Scientist: A tryptophan sits on a helix amid alanines and charged side chains, marking our site on a pyridoxamine 5'-phosphate oxidase N-terminal domain-containing protein from the Terrabacteria group.

The target is: MSQNAETLKGRFGKARVARLATTSASGIPHLVPVVFALQDDVVVIAVDQKPKSTTDLKRIRNIRANSRVSLLADEYDDADWSRLWWVRADGSARVVTEGAQREEALAWLCAKYNQYRKARPDGPVIWIDITAVSGWSYTS

The starting nanobody, numbered sequentially along its chain, is: QLQLVESGGGLVQAGGSLRLSCTASGSFNLMGWFRQGPGKEREFVAYIFTDDGITYYADSVKGRFTISRDNAKNTLYLQMNSLKSEDTAVYYCAALTVEPRGRMVWGKGTRVTVSS

This is the structural model for those sequences.
Amino acid sequence: MSQNAETLKGRFGKARVARLATTSASGIPHLVPVVFALQDDVVVIAVDQKPKSTTDLKRIRNIRANSRVSLLADEYDDADWSRLWWVRADGSARVVTEGAQREEALAWLCAKYNQYRKARPDGPVIWIDITAVSGWSYTS
Amino acid sequence: QLQLVESGGGLVQAGGSLRLSCTASGSFNLMGWFRQGPGKEREFVAYIFTDDGITYYADSVKGRFTISRDNAKNTLYLQMNSLKSEDTAVYYCAALTVEPRGRMVWGKGTRVTVSS
């Protein structure tokens, strides 16, 4: 892993929200905001078990049909463009419904988001092995 | 250098008790225990969050094991009571480092053998 990639992953991991891109088997894109945790080269996202949202169903259907995903985090500051940056992480996703990997992922998420300690997620976890990162910043 | 050093493992009869310790160097968001039995996959045992002390246990150990932490000594404990033969495993201390980019740090493990 290059030094630039480690710097980009550090910036990405600090972000509180990213946009998750998935695609259907036929190539139809789907893009939604997510909260997430980054550990080494793994990104994890919790999913609500309750079927309250077609968005949750689409993400899982897409990942099971096509494991290739991307996440984008960015910062925009209208008053100070020297703060502008983005990082995209590309990887392969799978759905983890039980076991030690699910509990590890939830621990990472609960360490980052206090709301998840208050209301522990009861659904599956999206587990993403990151294979590439790219990014840009105004001040580089 | 971040390190986790476990101690307290050994041989014990079923129904007995052991207390594991894990001494940590550095600051962590959470500390916990995992275990791996013979021929089995590694499994979760318990976590404790270092800021608010909230704990979580695997169902298989709930009510028998207690996780705790001495903040001043940066030491994690696992009190194991009512031990069963299925608790036989290598027990690993694990911890999640503090931001900006957390990573899991693992100890080398301490062996617990529960004889019938």

Colleague: Every structure and outcome we discuss is a computed prediction, and none comes from an experiment.

Scientist: In the binder's CDR2 loop, D52 forms a salt bridge with target R117. What does D52K do?

Colleague: The mutant is inferior by the score to the incumbent, our best design so far. It has no reliable pose, but a positive lysine would plausibly repel the arginine.

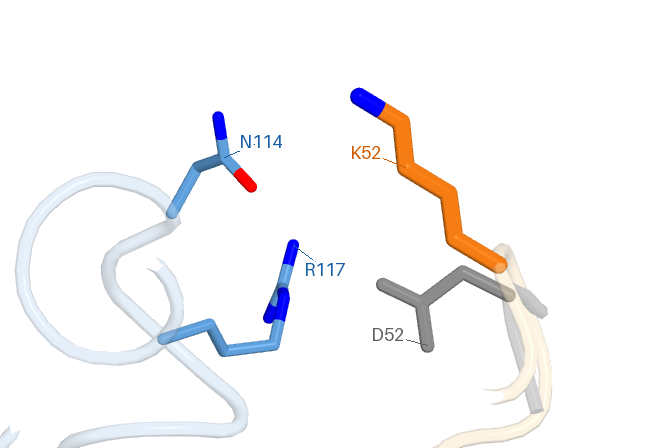
D52K near target N114 and R117, with the old side chain gray, the new one orange and target residues blue. Dashes in these pictures mark polar contacts in a single prediction; the text goes by what most predictions agree on, which may be fewer bonds.

Scientist: Binder F49, also in CDR2, rests against target C110, A111 and R117. What about F49Y?

Colleague: The two are about level, so the incumbent stays. Tyrosine keeps those contacts and adds a hydrogen bond to the backbone of target A107, which may only repay the cost of taking its hydroxyl out of water.

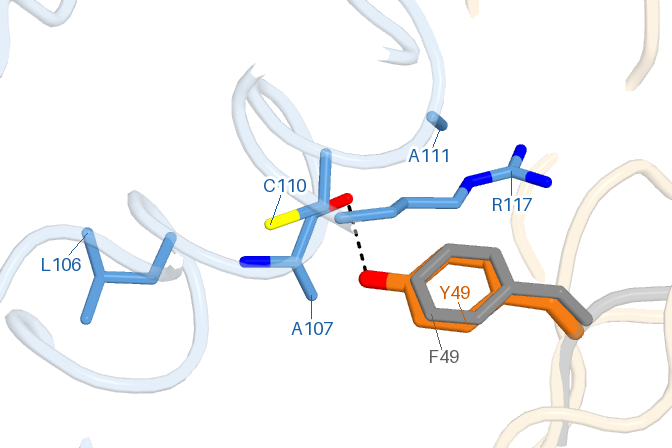
F49Y with target A107, C110, A111 and R117.

Scientist: And F49L, replacing the ring on that same patch with leucine?

Colleague: By the score, that is far inferior. No dependable placement emerges, so I can only infer that leucine's forked shape fits poorly where the flat ring lay.

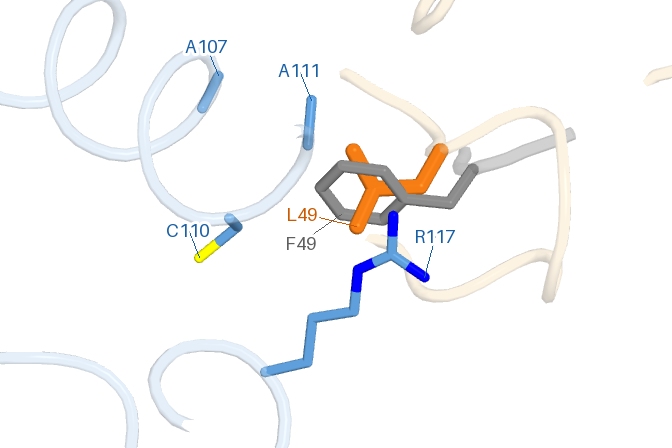
F49L with target A107, C110, A111 and R117.

Scientist: In CDR1, binder L30 touches target A107. How does L30T fare?

Colleague: It roughly ties and is not kept. Threonine only grazes target A111, while binder N29 now packs against that alanine, perhaps offsetting the lost contact.

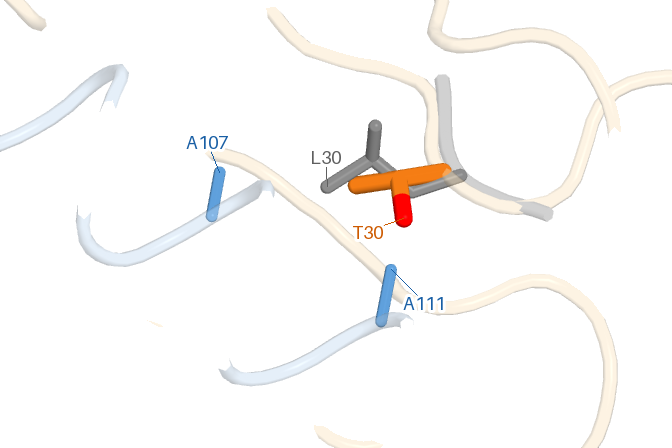
L30T beside target A107 and A111.

Scientist: Back to the binder's ring over target C110, A111 and R117. What happens with F49I?

Colleague: The score rates it inferior, and its pose is uncertain. Isoleucine is hydrophobic too, which suggests that an oily side chain is not enough here and that branching may be awkward.

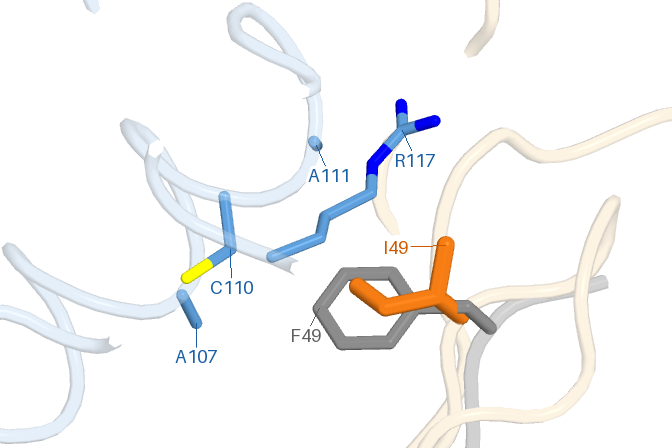
F49I with target A107, C110, A111 and R117.

Scientist: Just past CDR2, binder Y56 lies against target R120. What does Y56L give?

Colleague: No appreciable change, so tyrosine stays. Leucine meets target R117 and the pose shifts. Binder F34 moves from target E104 to E103, binder F44 moves from target E103 to R120, and binder M104 picks up target E104, while binder F49 leaves target A111. These exchanges seem to cancel.

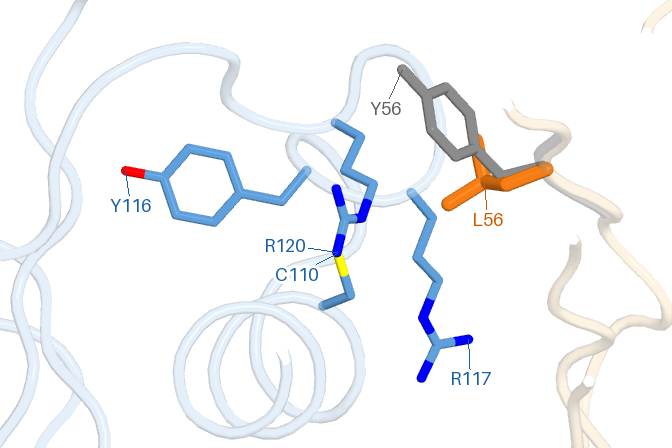
Y56L near target R117 and R120, with the old binder laid onto the new pose.

Scientist: Just before CDR2, binder Y47 hydrogen-bonds to the backbone of target E103 and touches target A107. How about Y47R?

Colleague: That mutant is far inferior by the score, with no trustworthy pose. Although target glutamates lie nearby, a flexible, charged arginine probably cannot reproduce the ring's fit against the helix.

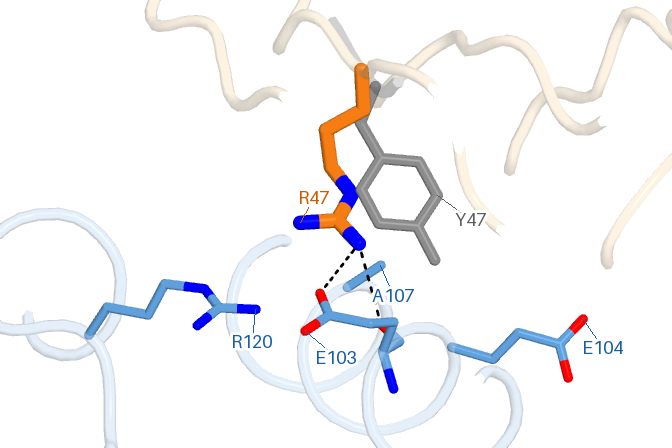
Y47R among target E103, E104, A107 and R120.

Scientist: In CDR3, binder G102 only brushes target L38, Q39 and D40. What does G102L do?

Colleague: It is far superior by the score and becomes the incumbent. Leucine packs against target Q39 and the tryptophan, W108, probably filling space that glycine left empty between strand and helix. Binder V98 also gains target A111. Binder P100 leaves target K14, and binder R101 moves away from target K9, which may ease repulsion between like charges.

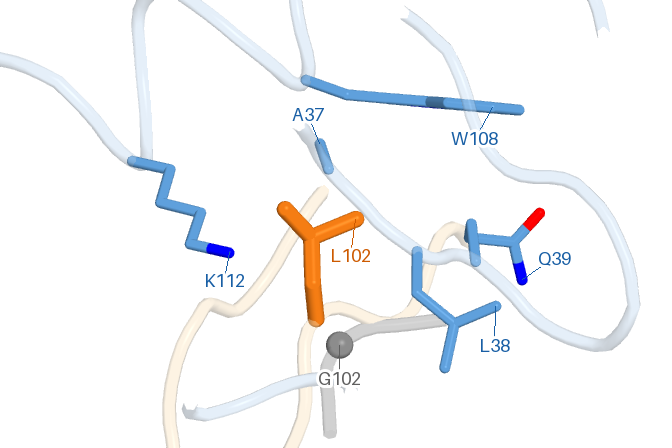
G102L with target L38, Q39 and W108.

Scientist: With that leucine in place, take Y56W, at the binder tyrosine that touches target R120.

Colleague: It comes out inferior by the score. Tryptophan reaches target C110 and R117 as well as R120, and binder Y47 trades its hydrogen bond to target R120 for one to the E103 backbone. However, binder R42 loses its salt bridge to target E104, and binder F49 loses target A111. The larger ring may disturb more than it adds.

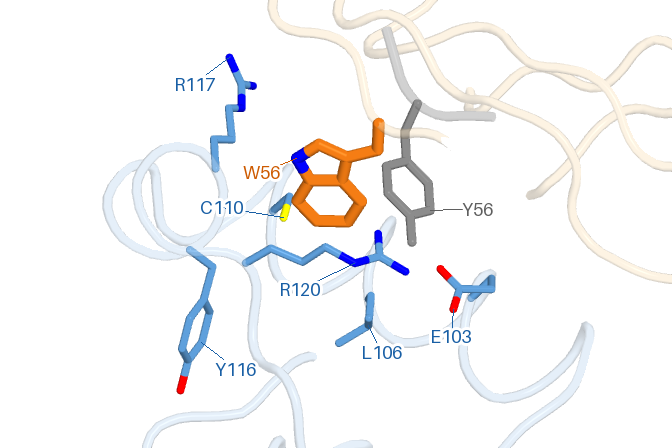
Y56W with target C110, R117 and R120.

Scientist: In this incumbent, binder Y47 touches target A107 and hydrogen-bonds to target R120. How does Y47R do here?

Colleague: Far inferior by the score, again without a credible pose. Both backgrounds suggest that arginine is a poor substitute for tyrosine's packing and hydrogen bonding.

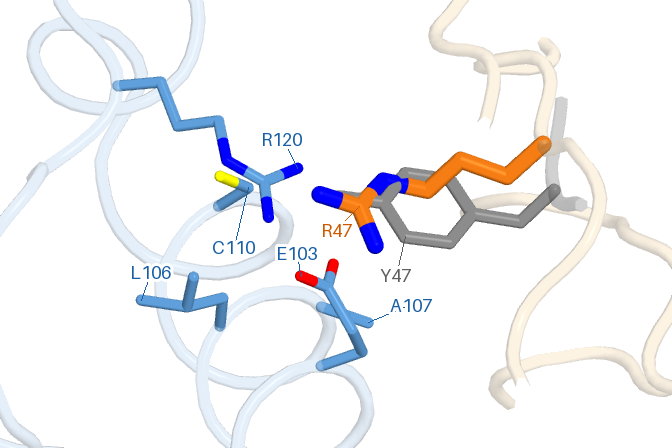
Y47R near target E103, A107, C110 and R120.

Scientist: D52N puts a neutral amide where the binder's aspartate pairs with target R117. What follows?

Colleague: The score places it far below the incumbent, and its placement is unresolved. Asparagine keeps roughly the same size, so together with the lysine replacement this points to a need for the negative charge.

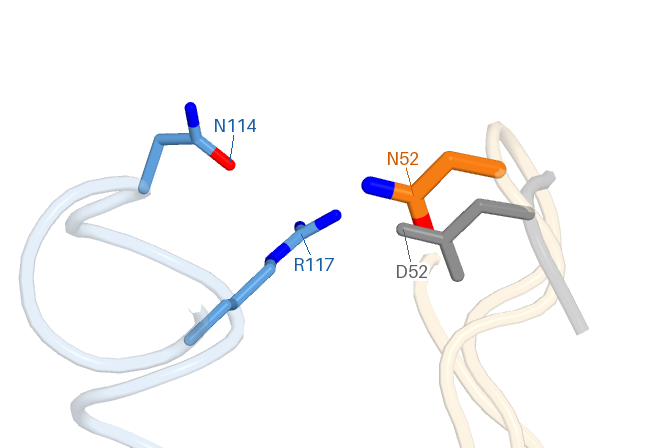
D52N near target N114 and R117.

Scientist: F49G removes the binder side chain lying on target C110, A111 and R117. How does that compare?

Colleague: It is superior by the score and is carried forward. Glycine scarcely reaches target R117, but binder L30 now packs against all three residues. Binder F34 and R42 lose target E104, and binder Y47 loses target A107. Apparently the patch can be covered either by a ring at binder position 49 or by L30 once there is room. Leucine or isoleucine at 49 may fit poorly while still standing in the way.

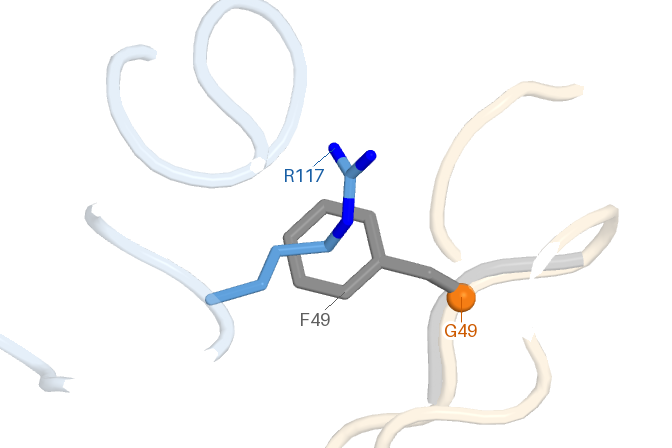
F49G beside target R117, with the old binder laid onto the new pose.

Scientist: Binder I54, in CDR2, now rests on target R117 and K118. What about I54Y?

Colleague: This replacement is inferior by the score. Tyrosine keeps only target K118, and binder F34 and F44 lose target E103 and R120, respectively. Binder R42 gains a salt bridge to target E104, while target R117 gains one with binder D51 and a hydrogen bond with the backbone of binder N29. Those polar links seemingly do not make up for the lost packing.

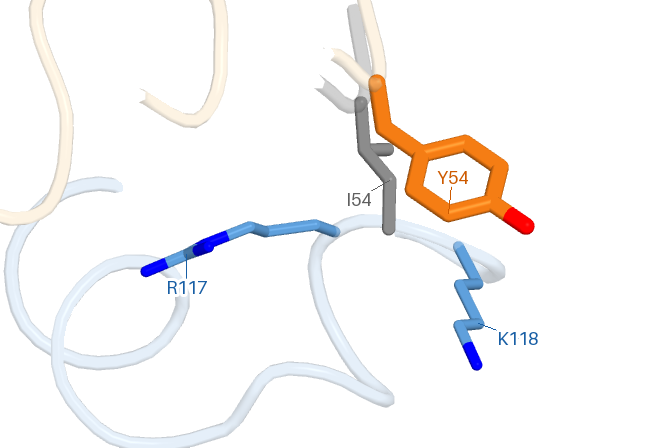
I54Y with target R117 and K118.

Scientist: In CDR3, binder L96 contacts target A107, W108 and A111. What comes of L96V?

Colleague: A mutant superior by the score, which takes over as the incumbent. Valine keeps both alanines and gives up the tryptophan. A shorter side chain may sit more comfortably against the helix, but the contacts alone do not explain the gain.

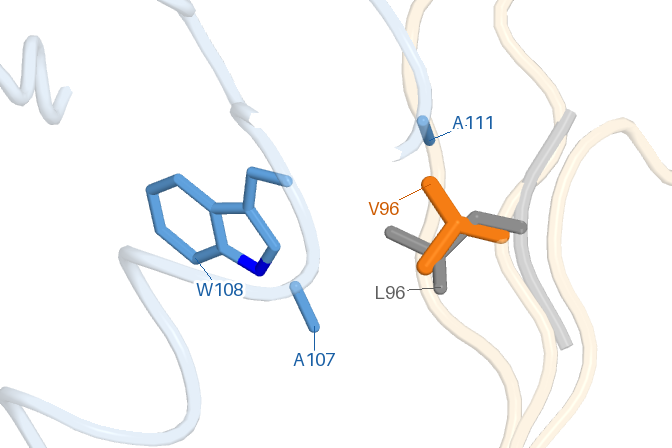
L96V with target A107, W108 and A111.

Scientist: Binder R101, in the same loop, makes a salt bridge with target E6 and a hydrogen bond to its backbone. And R101T?

Colleague: The score is essentially unchanged, so arginine remains. Threonine just skims target G10, and binder Y47 loses its packing and hydrogen bond with target R117. The link to target E6 may be worth little, perhaps because water competes for it.

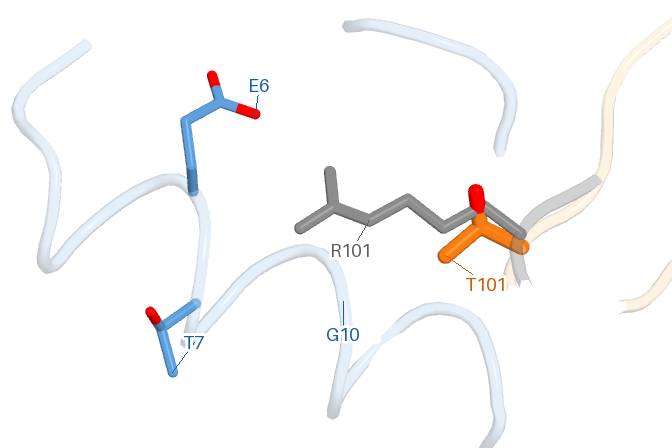
R101T near target E6, T7 and G10.

Scientist: Which design is best overall?

Colleague: F49G+L96V+G102L, which is far superior to the start by the score and has a confidently predicted interface.

Its sequence is: QLQLVESGGGLVQAGGSLRLSCTASGSFNLMGWFRQGPGKEREFVAYIGTDDGITYYADSVKGRFTISRDNAKNTLYLQMNSLKSEDTAVYYCAAVTVEPRLRMVWGKGTRVTVSS

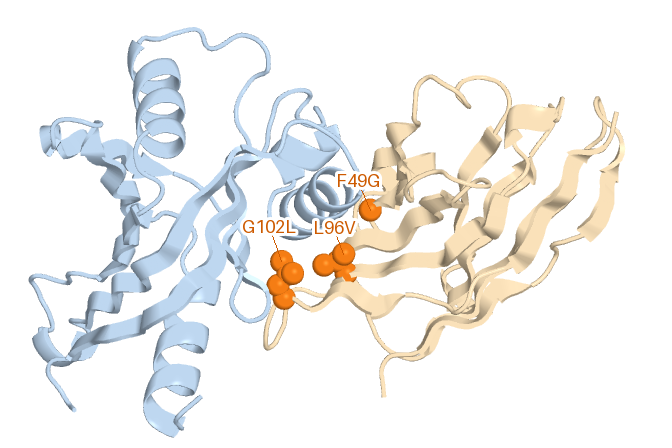
The whole final complex, with the target pale blue, the binder pale orange and the side chains that differ from the start as orange spheres.

Scientist: So what does this target want from a binder?

Colleague: The predictions favor hydrophobic side chains sized to fit. On the binder, that means L102 against target Q39 and W108, V96 over target A107 and A111, and glycine at 49, which seems to let L30 cover target C110, A111 and R117. Around that arginine, they favor the binder's negative D52, aliphatic I54 and aromatic, hydrogen-bonding Y47.

Binder position 101 tolerates threonine, and 56 tolerates leucine in the starting design. The predictions disfavor removing the negative charge at binder position 52, arginine at 47, leucine or isoleucine at 49, and the bulkier tyrosine at 54 or tryptophan at 56, even where these bring new contacts.